Client: The target is the extradiol ring-cleavage dioxygenase LigAB LigA subunit domain-containing protein: MRDYWVSKLFFDMQQPQAAEEYRANRDKVLDRYPLKPEMRQAIVSDDVATLAKVVNPYLLRFFYVAIGKPESWFLERISKTAQSKEAVHG

The starting nanobody, numbered sequentially, is: QLQLVESGGGLVQPGGSLRLSCEASGFTFSDYAMGWYRQAPGKQRELVAFIFTDGMALYADSVKGRFTISRDNAKNTVYLQMNSLRPEDTAIYYCAKKPDGEDISRGRSYIYWGKGTPVTVSS

In silico complex, binder last:
Amino acid sequence: MRDYWVSKLFFDMQQPQAAEEYRANRDKVLDRYPLKPEMRQAIVSDDVATLAKVVNPYLLRFFYVAIGKPESWFLERISKTAQSKEAVHG
Amino acid sequence: QLQLVESGGGLVQPGGSLRLSCEASGFTFSDYAMGWYRQAPGKQRELVAFIFTDGMALYADSVKGRFTISRDNAKNTVYLQMNSLRPEDTAIYYCAKKPDGEDISRGRSYIYWGKGTPVTVSS
């Protein structure tokens, strides 16, 4: 269910230098991670809904912060994906 | 009265080991990912280790293979076992509660921090 290598990529992007390299040359950065083809495609196409199914919500949100996407951009794309396994119902 | 109480820090020689603990209260601990961060003097706070609700863990490359994050949901506690300590590991170590998916989808991204426990690695 959770994808380790996508999660590790997003974890790493919280470091400013790593995020800067990602913004400068995404393909070079992605090539360093053994991503499944469908996950690489989801990352390249900014498919937030698909990524939300396999990545912790904190890592997902702060990945997009690190690569410079506005909060409104993110919220528009995740409004139908609030059913994370790490969500608190109560 | 959400609380995160870190313990286990101290002074240790290079190559030594320490085990940090963080007792949590005031929330349903098993529903949240947890993290350890550290802040060295004059530096920004950095994420060291992250543990998901199911126990999967991620590490900064600088500590991978030396540090182990773990959790005991029955005791509401997250741990950081630090082995082969180096002078550059000197920092205040903070336990952190991460926002959940509902928080994030509503634009709430606040991280709750403990007070920290100091670790000094020096000969």

Consultant: All structures and binding outcomes here are predictions, with no measurements behind them.

Client: In the binder, D54 forms a salt bridge with target R2, K98 rests against target Y58, and G101 grazes target P57. Does D54R/K98R/G101A sacrifice binding strength?

Consultant: Yes, predicted strength falls, so the start remains the running best. The pose shifts, with R98 still against target Y58 and A101 against target P57. R54 hardly reaches target R2, and trading a salt bridge for like charges probably hurts.

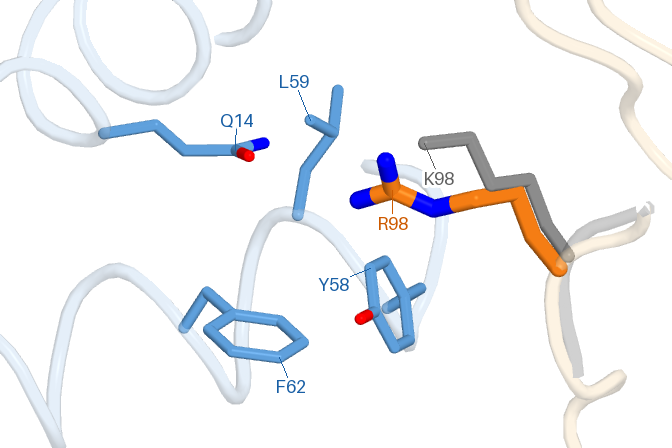
K98R near target Y58 and F62, with the old side chain gray, the new one orange and target residues blue. Here and below, any dashes link polar atoms that lie close in one sampled model; only those that persist from model to model count as bonds in the text.

Client: Binder F50 and L58 both contact target F11, L58 also meets target Y4, S7 and K8, and D31 is peripheral. Is binding preserved in D31T/F50G/L58Y?

Consultant: No, predicted binding drops sharply, and no reliable pose emerges. Glycine may leave a cavity, while tyrosine may crowd the target helix.

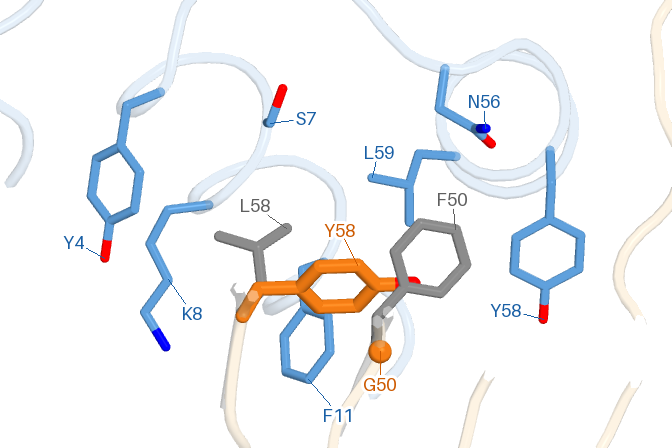
L58Y and F50G, overlaid on the earlier pose, near target Y4, K8, F11 and Y58.

Client: Binder Y32 has no steady contact, D54 pairs with target R2, and S105 touches target A82. Is Y32R/D54I/S105G affinity-enhancing, affinity-reducing or neutral?

Consultant: Strongly affinity-reducing, by prediction. There is no dependable pose to inspect, but isoleucine cannot supply the charge that pairs with target R2.

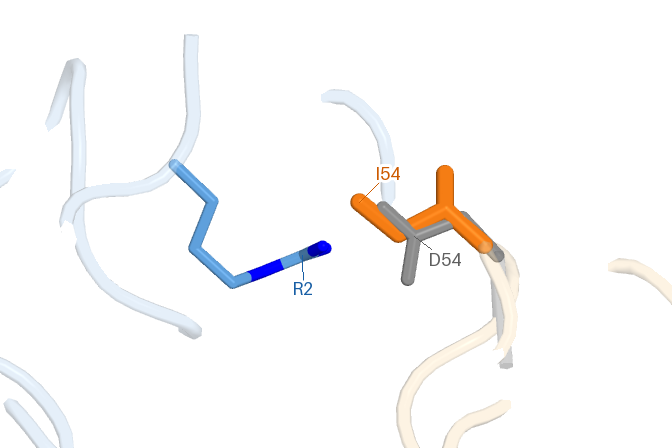
D54I, overlaid on the earlier pose, beside target R2.

Client: Binder A33 grazes target N56, and F50 lies against target F11, N56, Y58 and L59. Does A33D/F50I sacrifice strength?

Consultant: No, predicted strength is about the same, and the running best stays. In a shifted pose, D33 gains a salt bridge to target R2 and a hydrogen bond to target N56, while I50 contacts target F11 and N56. Stripping water from the aspartate may offset its new bonds.

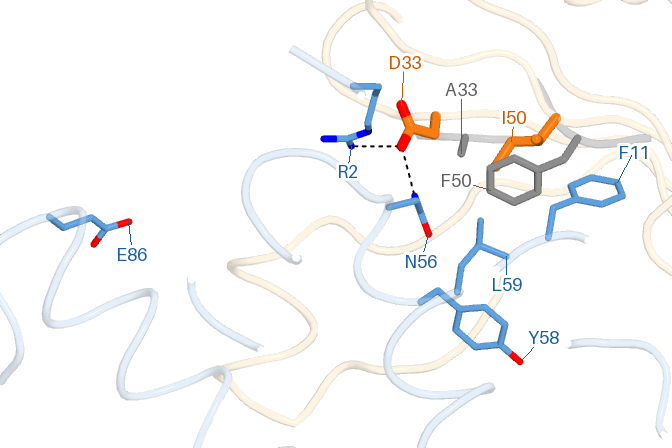
F50I and A33D near target R2, F11 and N56.

Client: Binder F52 covers target R2, N56 and L59, while D100 makes only glancing contacts. Is binding preserved in F52N/D100G?

Consultant: No, it is predicted to be far weaker, with no trustworthy pose. Losing the ring probably removes useful packing, and glycine may loosen CDR3.

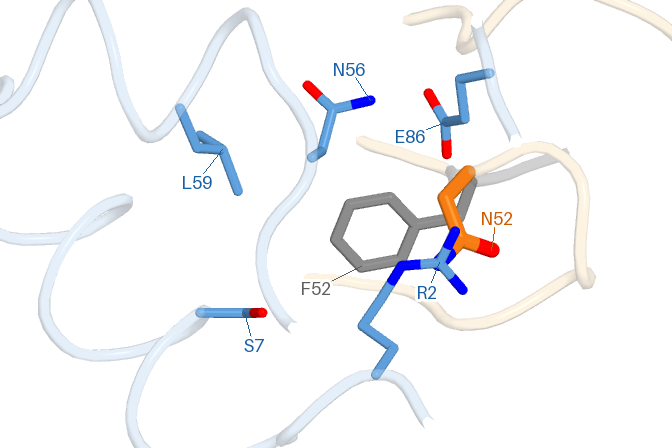
F52N, overlaid on the earlier pose, near target R2, N56 and L59.

Client: Binder F50 sits by target F11, E102 grazes target A87, and S105 touches target A82. How would you classify F50I/E102S/S105L?

Consultant: Affinity-enhancing in the predictions, so it becomes the running best. The pose shifts: I50 contacts target F11 and Y58, S102 has no steady partner, and L105 reaches target I78 as well as A82. Binder K64 also gains a hydrogen bond to target Y4. Leucine's added nonpolar surface plausibly helps, though its effect is not isolated.

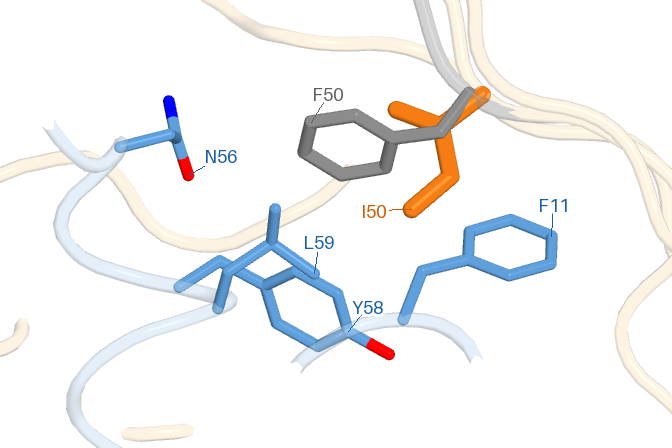
F50I among target F11, N56, Y58 and L59.

Client: Binder Y59 makes a backbone hydrogen bond to target K8, and S102 has no steady partner. Does Y59T/S102V sacrifice strength?

Consultant: No, predicted strength is preserved, though neither substitution is kept. T59 retains the bond and V102 stays unengaged, suggesting that these side chains matter little.

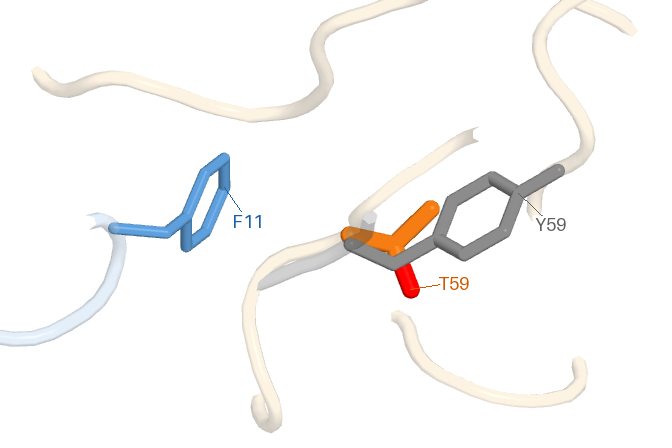
Y59T near target F11.

Client: Binder L105 contacts target I78 and A82, and G107 skims target E71 and L75. Is binding preserved in L105V/G107N?

Consultant: Yes, essentially preserved as modelled, leaving the running best unchanged. V105 loses target A82, while N107 hydrogen-bonds to target E71 and leans on target L75. Loss and gain may cancel.

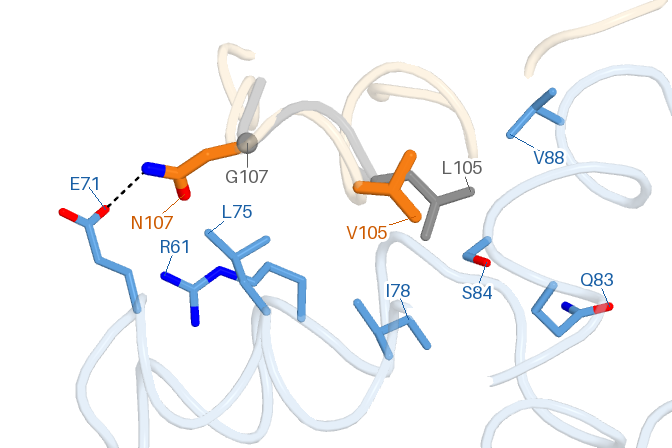
L105V and G107N near target E71, L75 and I78.

Client: Binder I104 nestles among target P57, R61 and F74, and G107 skims target E71 and L75. How does I104E/G107R classify?

Consultant: As strongly reducing predicted affinity. Both new residues merely brush target R61. A charge at binder position 104 probably suits that snug site poorly, even with an arginine nearby.

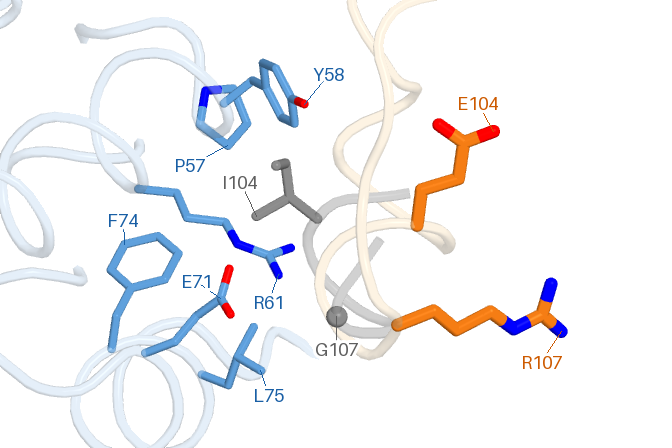
I104E and G107R near target P57, R61, E71 and F74.

Client: Binder K98 contacts and hydrogen-bonds to target Y58, and S109 touches target F62. Does K98Y/S109M sacrifice strength?

Consultant: No, predicted strength improves, making this the running best. Y98 lies against target Y58, and M109 spans target Y58, R61, F62 and V65. Wider hydrophobic coverage seems to outweigh the hydrogen bonds lost from binder positions 37 and 98, though neither substitution can take sole credit.

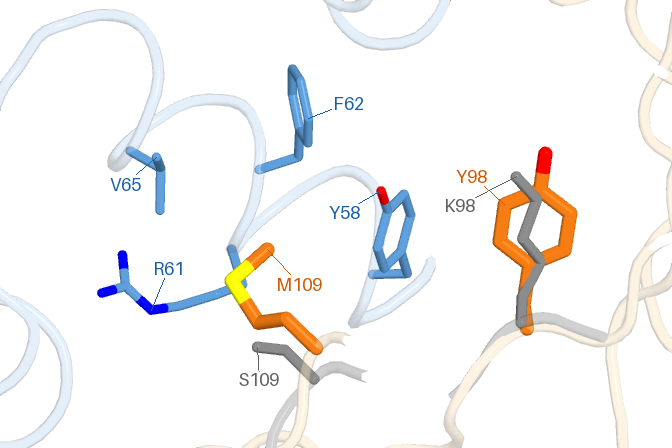
S109M and K98Y with target Y58, R61, F62 and V65.

Client: Binder F52 covers target R2, N56 and L59, T53 grazes target R2 and G90, and I111 contacts target Y58. Is binding preserved in F52M/T53K/I111E?

Consultant: No, computed binding is greatly reduced. M52 and K53 miss target R2, and E111 scarcely meets target Y58. Thinner packing and a charge beside that ring are plausible causes.

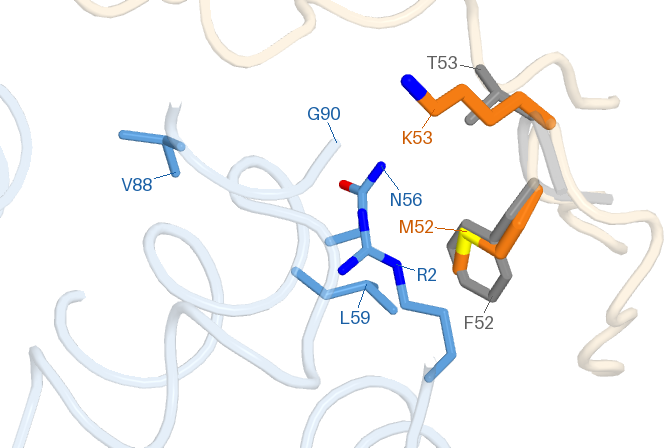
F52M and T53K near target R2, N56, L59 and G90.

Client: Binder M56 contacts target R2 and Y4, and P99 rests on target Y58. Which class fits M56F/P99I?

Consultant: Affinity-reducing, by a large predicted margin. F56 adds target S7, but I99 nearly loses target Y58, and binder M109 leaves target V65. Proline may be holding CDR3 in shape.

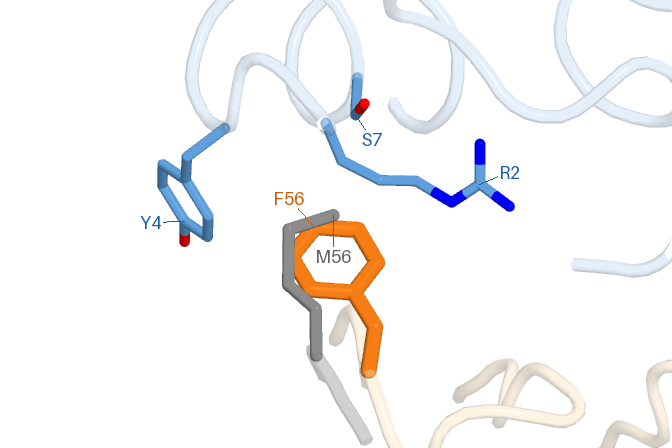
M56F with target R2, Y4 and S7.

Client: Binder A57 only grazes target Y4, as D100 does target P57. Does A57M/D100Y sacrifice strength?

Consultant: Yes, a great deal of predicted strength. Both new side chains remain marginal, so their contacts don't explain it. Elsewhere, binder F52, I104 and M109 each lose a partner, suggesting an indirect effect.

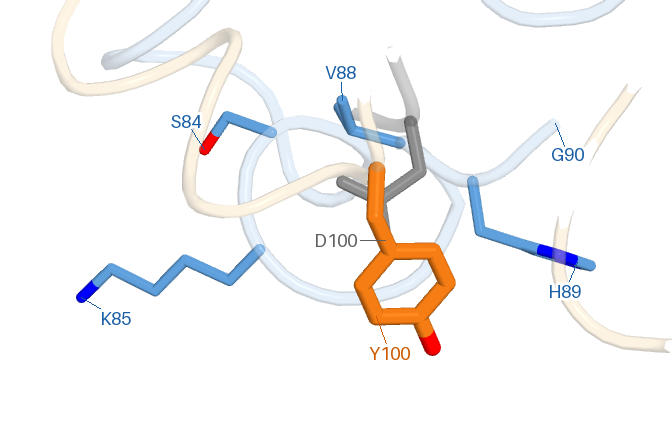
D100Y near target V88, H89 and G90.

Client: Binder Y32 lacks a steady contact, while F52 covers target R2, N56 and L59. Is binding preserved in Y32S/F52M?

Consultant: No, it is expected to be much weaker. M52 keeps only target N56, and binder I104 loses target R61 and F74. S32 stays unengaged, but the tyrosine may support the binding loops from within.

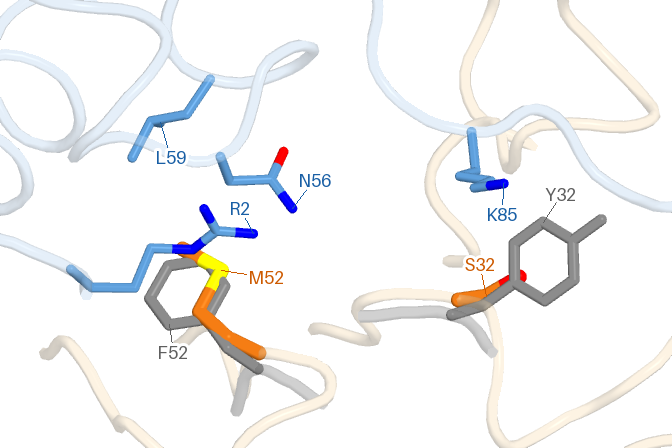
F52M and Y32S near target R2, N56, L59 and K85.

Client: Binder L58 lies along target Y4, S7, K8 and F11, I111 meets target Y58, and Y32 has no steady partner. How would you classify Y32W/L58A/I111V?

Consultant: Severely affinity-reducing in the predictions, with no credible pose. Shortening two hydrophobic side chains probably leaves gaps, and tryptophan could add strain.

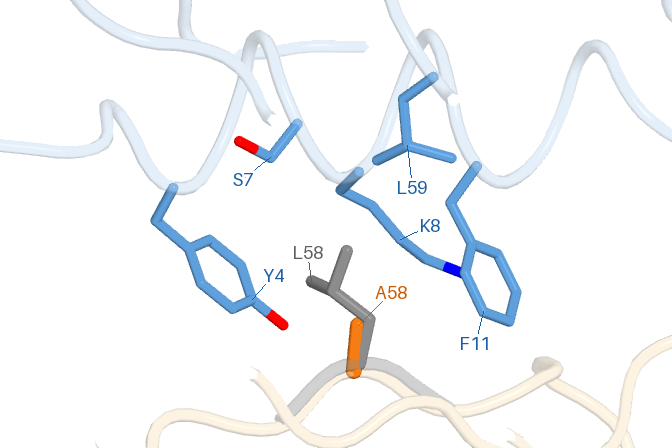
L58A, overlaid on the earlier pose, near target Y4, S7, K8 and F11.

Client: Binder D54 pairs with target R2, and L105 contacts target I78 and A82. Does D54Y/L105W sacrifice strength?

Consultant: Yes, modelled strength falls steeply. The pose shifts, Y54 touches target R2 without a salt bridge, and W105 keeps only target I78. Binder F52 and M56 both lose target R2, so aspartate may hold that arginine in place for them.

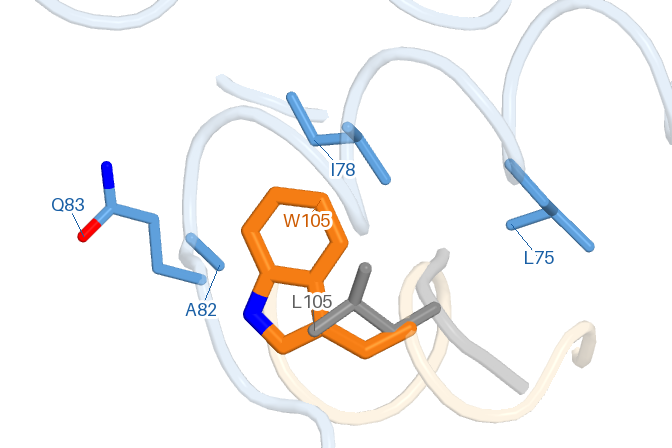
L105W near target L75, I78 and A82.

Client: Binder F52 covers target R2, N56 and L59, and T53 grazes target R2 and G90. Is binding preserved in F52M/T53R?

Consultant: No, predicted binding is reduced. M52 loses target R2, and R53 finds no steady partner. Methionine may be a poor substitute for a flat ring against arginine, although F52M never appears alone.

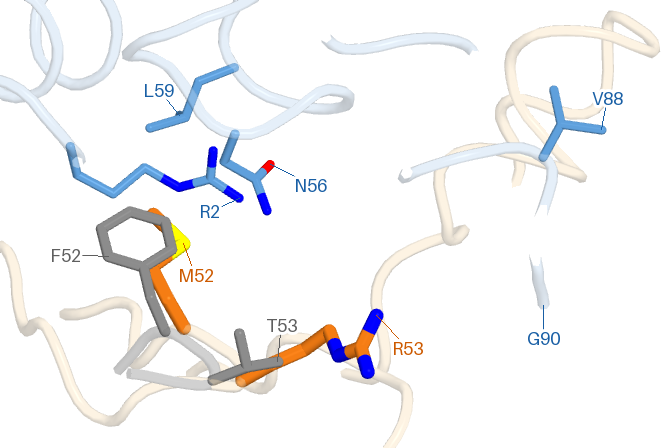
F52M and T53R near target R2, N56 and L59.

Client: Binder M56 contacts target R2 and Y4, G101 grazes target P57, and I104 sits among target P57, Y58, R61 and F74. Which class fits M56K/G101N/I104D?

Consultant: Strongly affinity-reducing, as computed. The pose shifts, K56 moves to target M1, N101 stays marginal, and D104 disengages. As with glutamate there, losing the hydrophobic anchor is a likely cause.

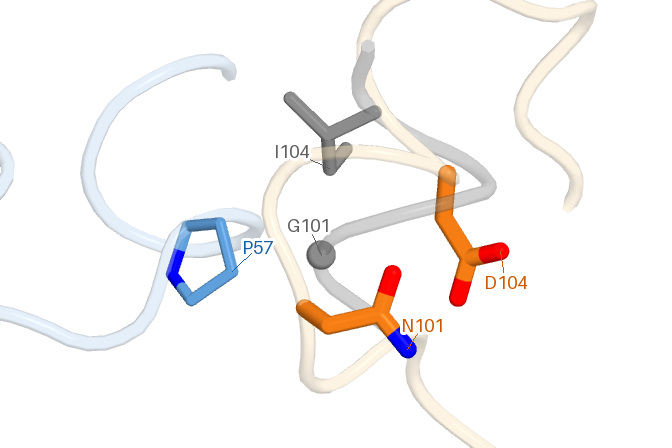
I104D and G101N near target P57, with the old binder overlaid on the new pose.

Client: Binder I50 contacts target F11, G107 skims target E71, and I111 meets target Y58. Does I50V/G107R/I111F sacrifice strength?

Consultant: Yes, predicted strength declines. V50 and F111 keep their partners, and R107 gains a salt bridge to target E71 and contact with target L75. However, binder I104 loses target F74 and binder M109 loses target V65, which may cost more than the bridge repays.

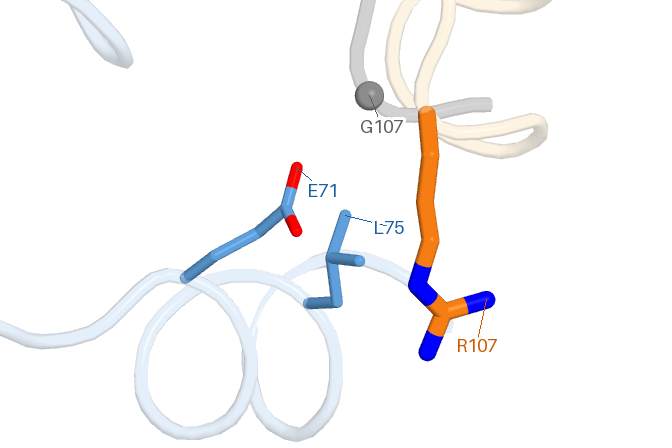
G107R beside target E71 and L75.

Client: Which design is best overall?

Consultant: The one carrying F50I/K98Y/E102S/S105L/S109M, predicted to bind far better than the start, with a confidently modelled interface: QLQLVESGGGLVQPGGSLRLSCEASGFTFSDYAMGWYRQAPGKQRELVAIIFTDGMALYADSVKGRFTISRDNAKNTVYLQMNSLRPEDTAIYYCAKYPDGSDILRGRMYIYWGKGTPVTVSS

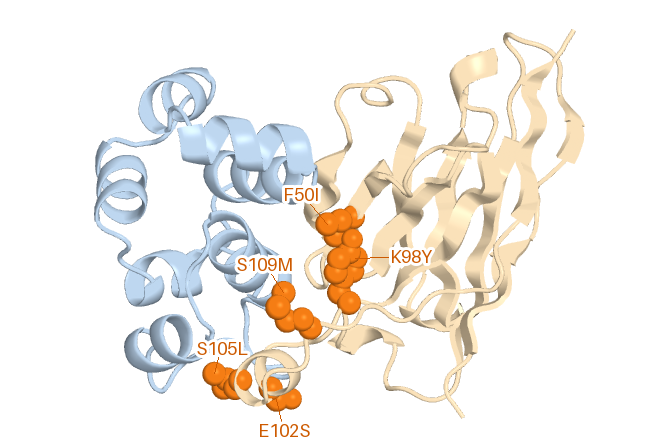
The final complex, with the target pale blue, the binder pale orange and side chains that differ from the start as orange spheres.

Client: What does this target want from a binder?

Consultant: The predictions favor broad hydrophobic coverage around target Y58, supplied by binder Y98, P99, I104, M109 and I111. Binder position 104 suits a branched nonpolar side chain, 109 a long one reaching target F62 and V65, and 105 an aliphatic one against target I78.

Near the target's N-terminus, they favor binder I50 and L58 against target F11, and an aromatic F52 with an acidic D54 around target R2. Binder positions 59 and 102 look tolerant.

They disfavor acids at binder positions 104 and 111, very small residues at 50 and 58, and removing the ring at 52, the charge at 54 or the proline at 99. New polar bonds do not by themselves ensure better predicted binding. Because every variant combines substitutions, these preferences remain inferences.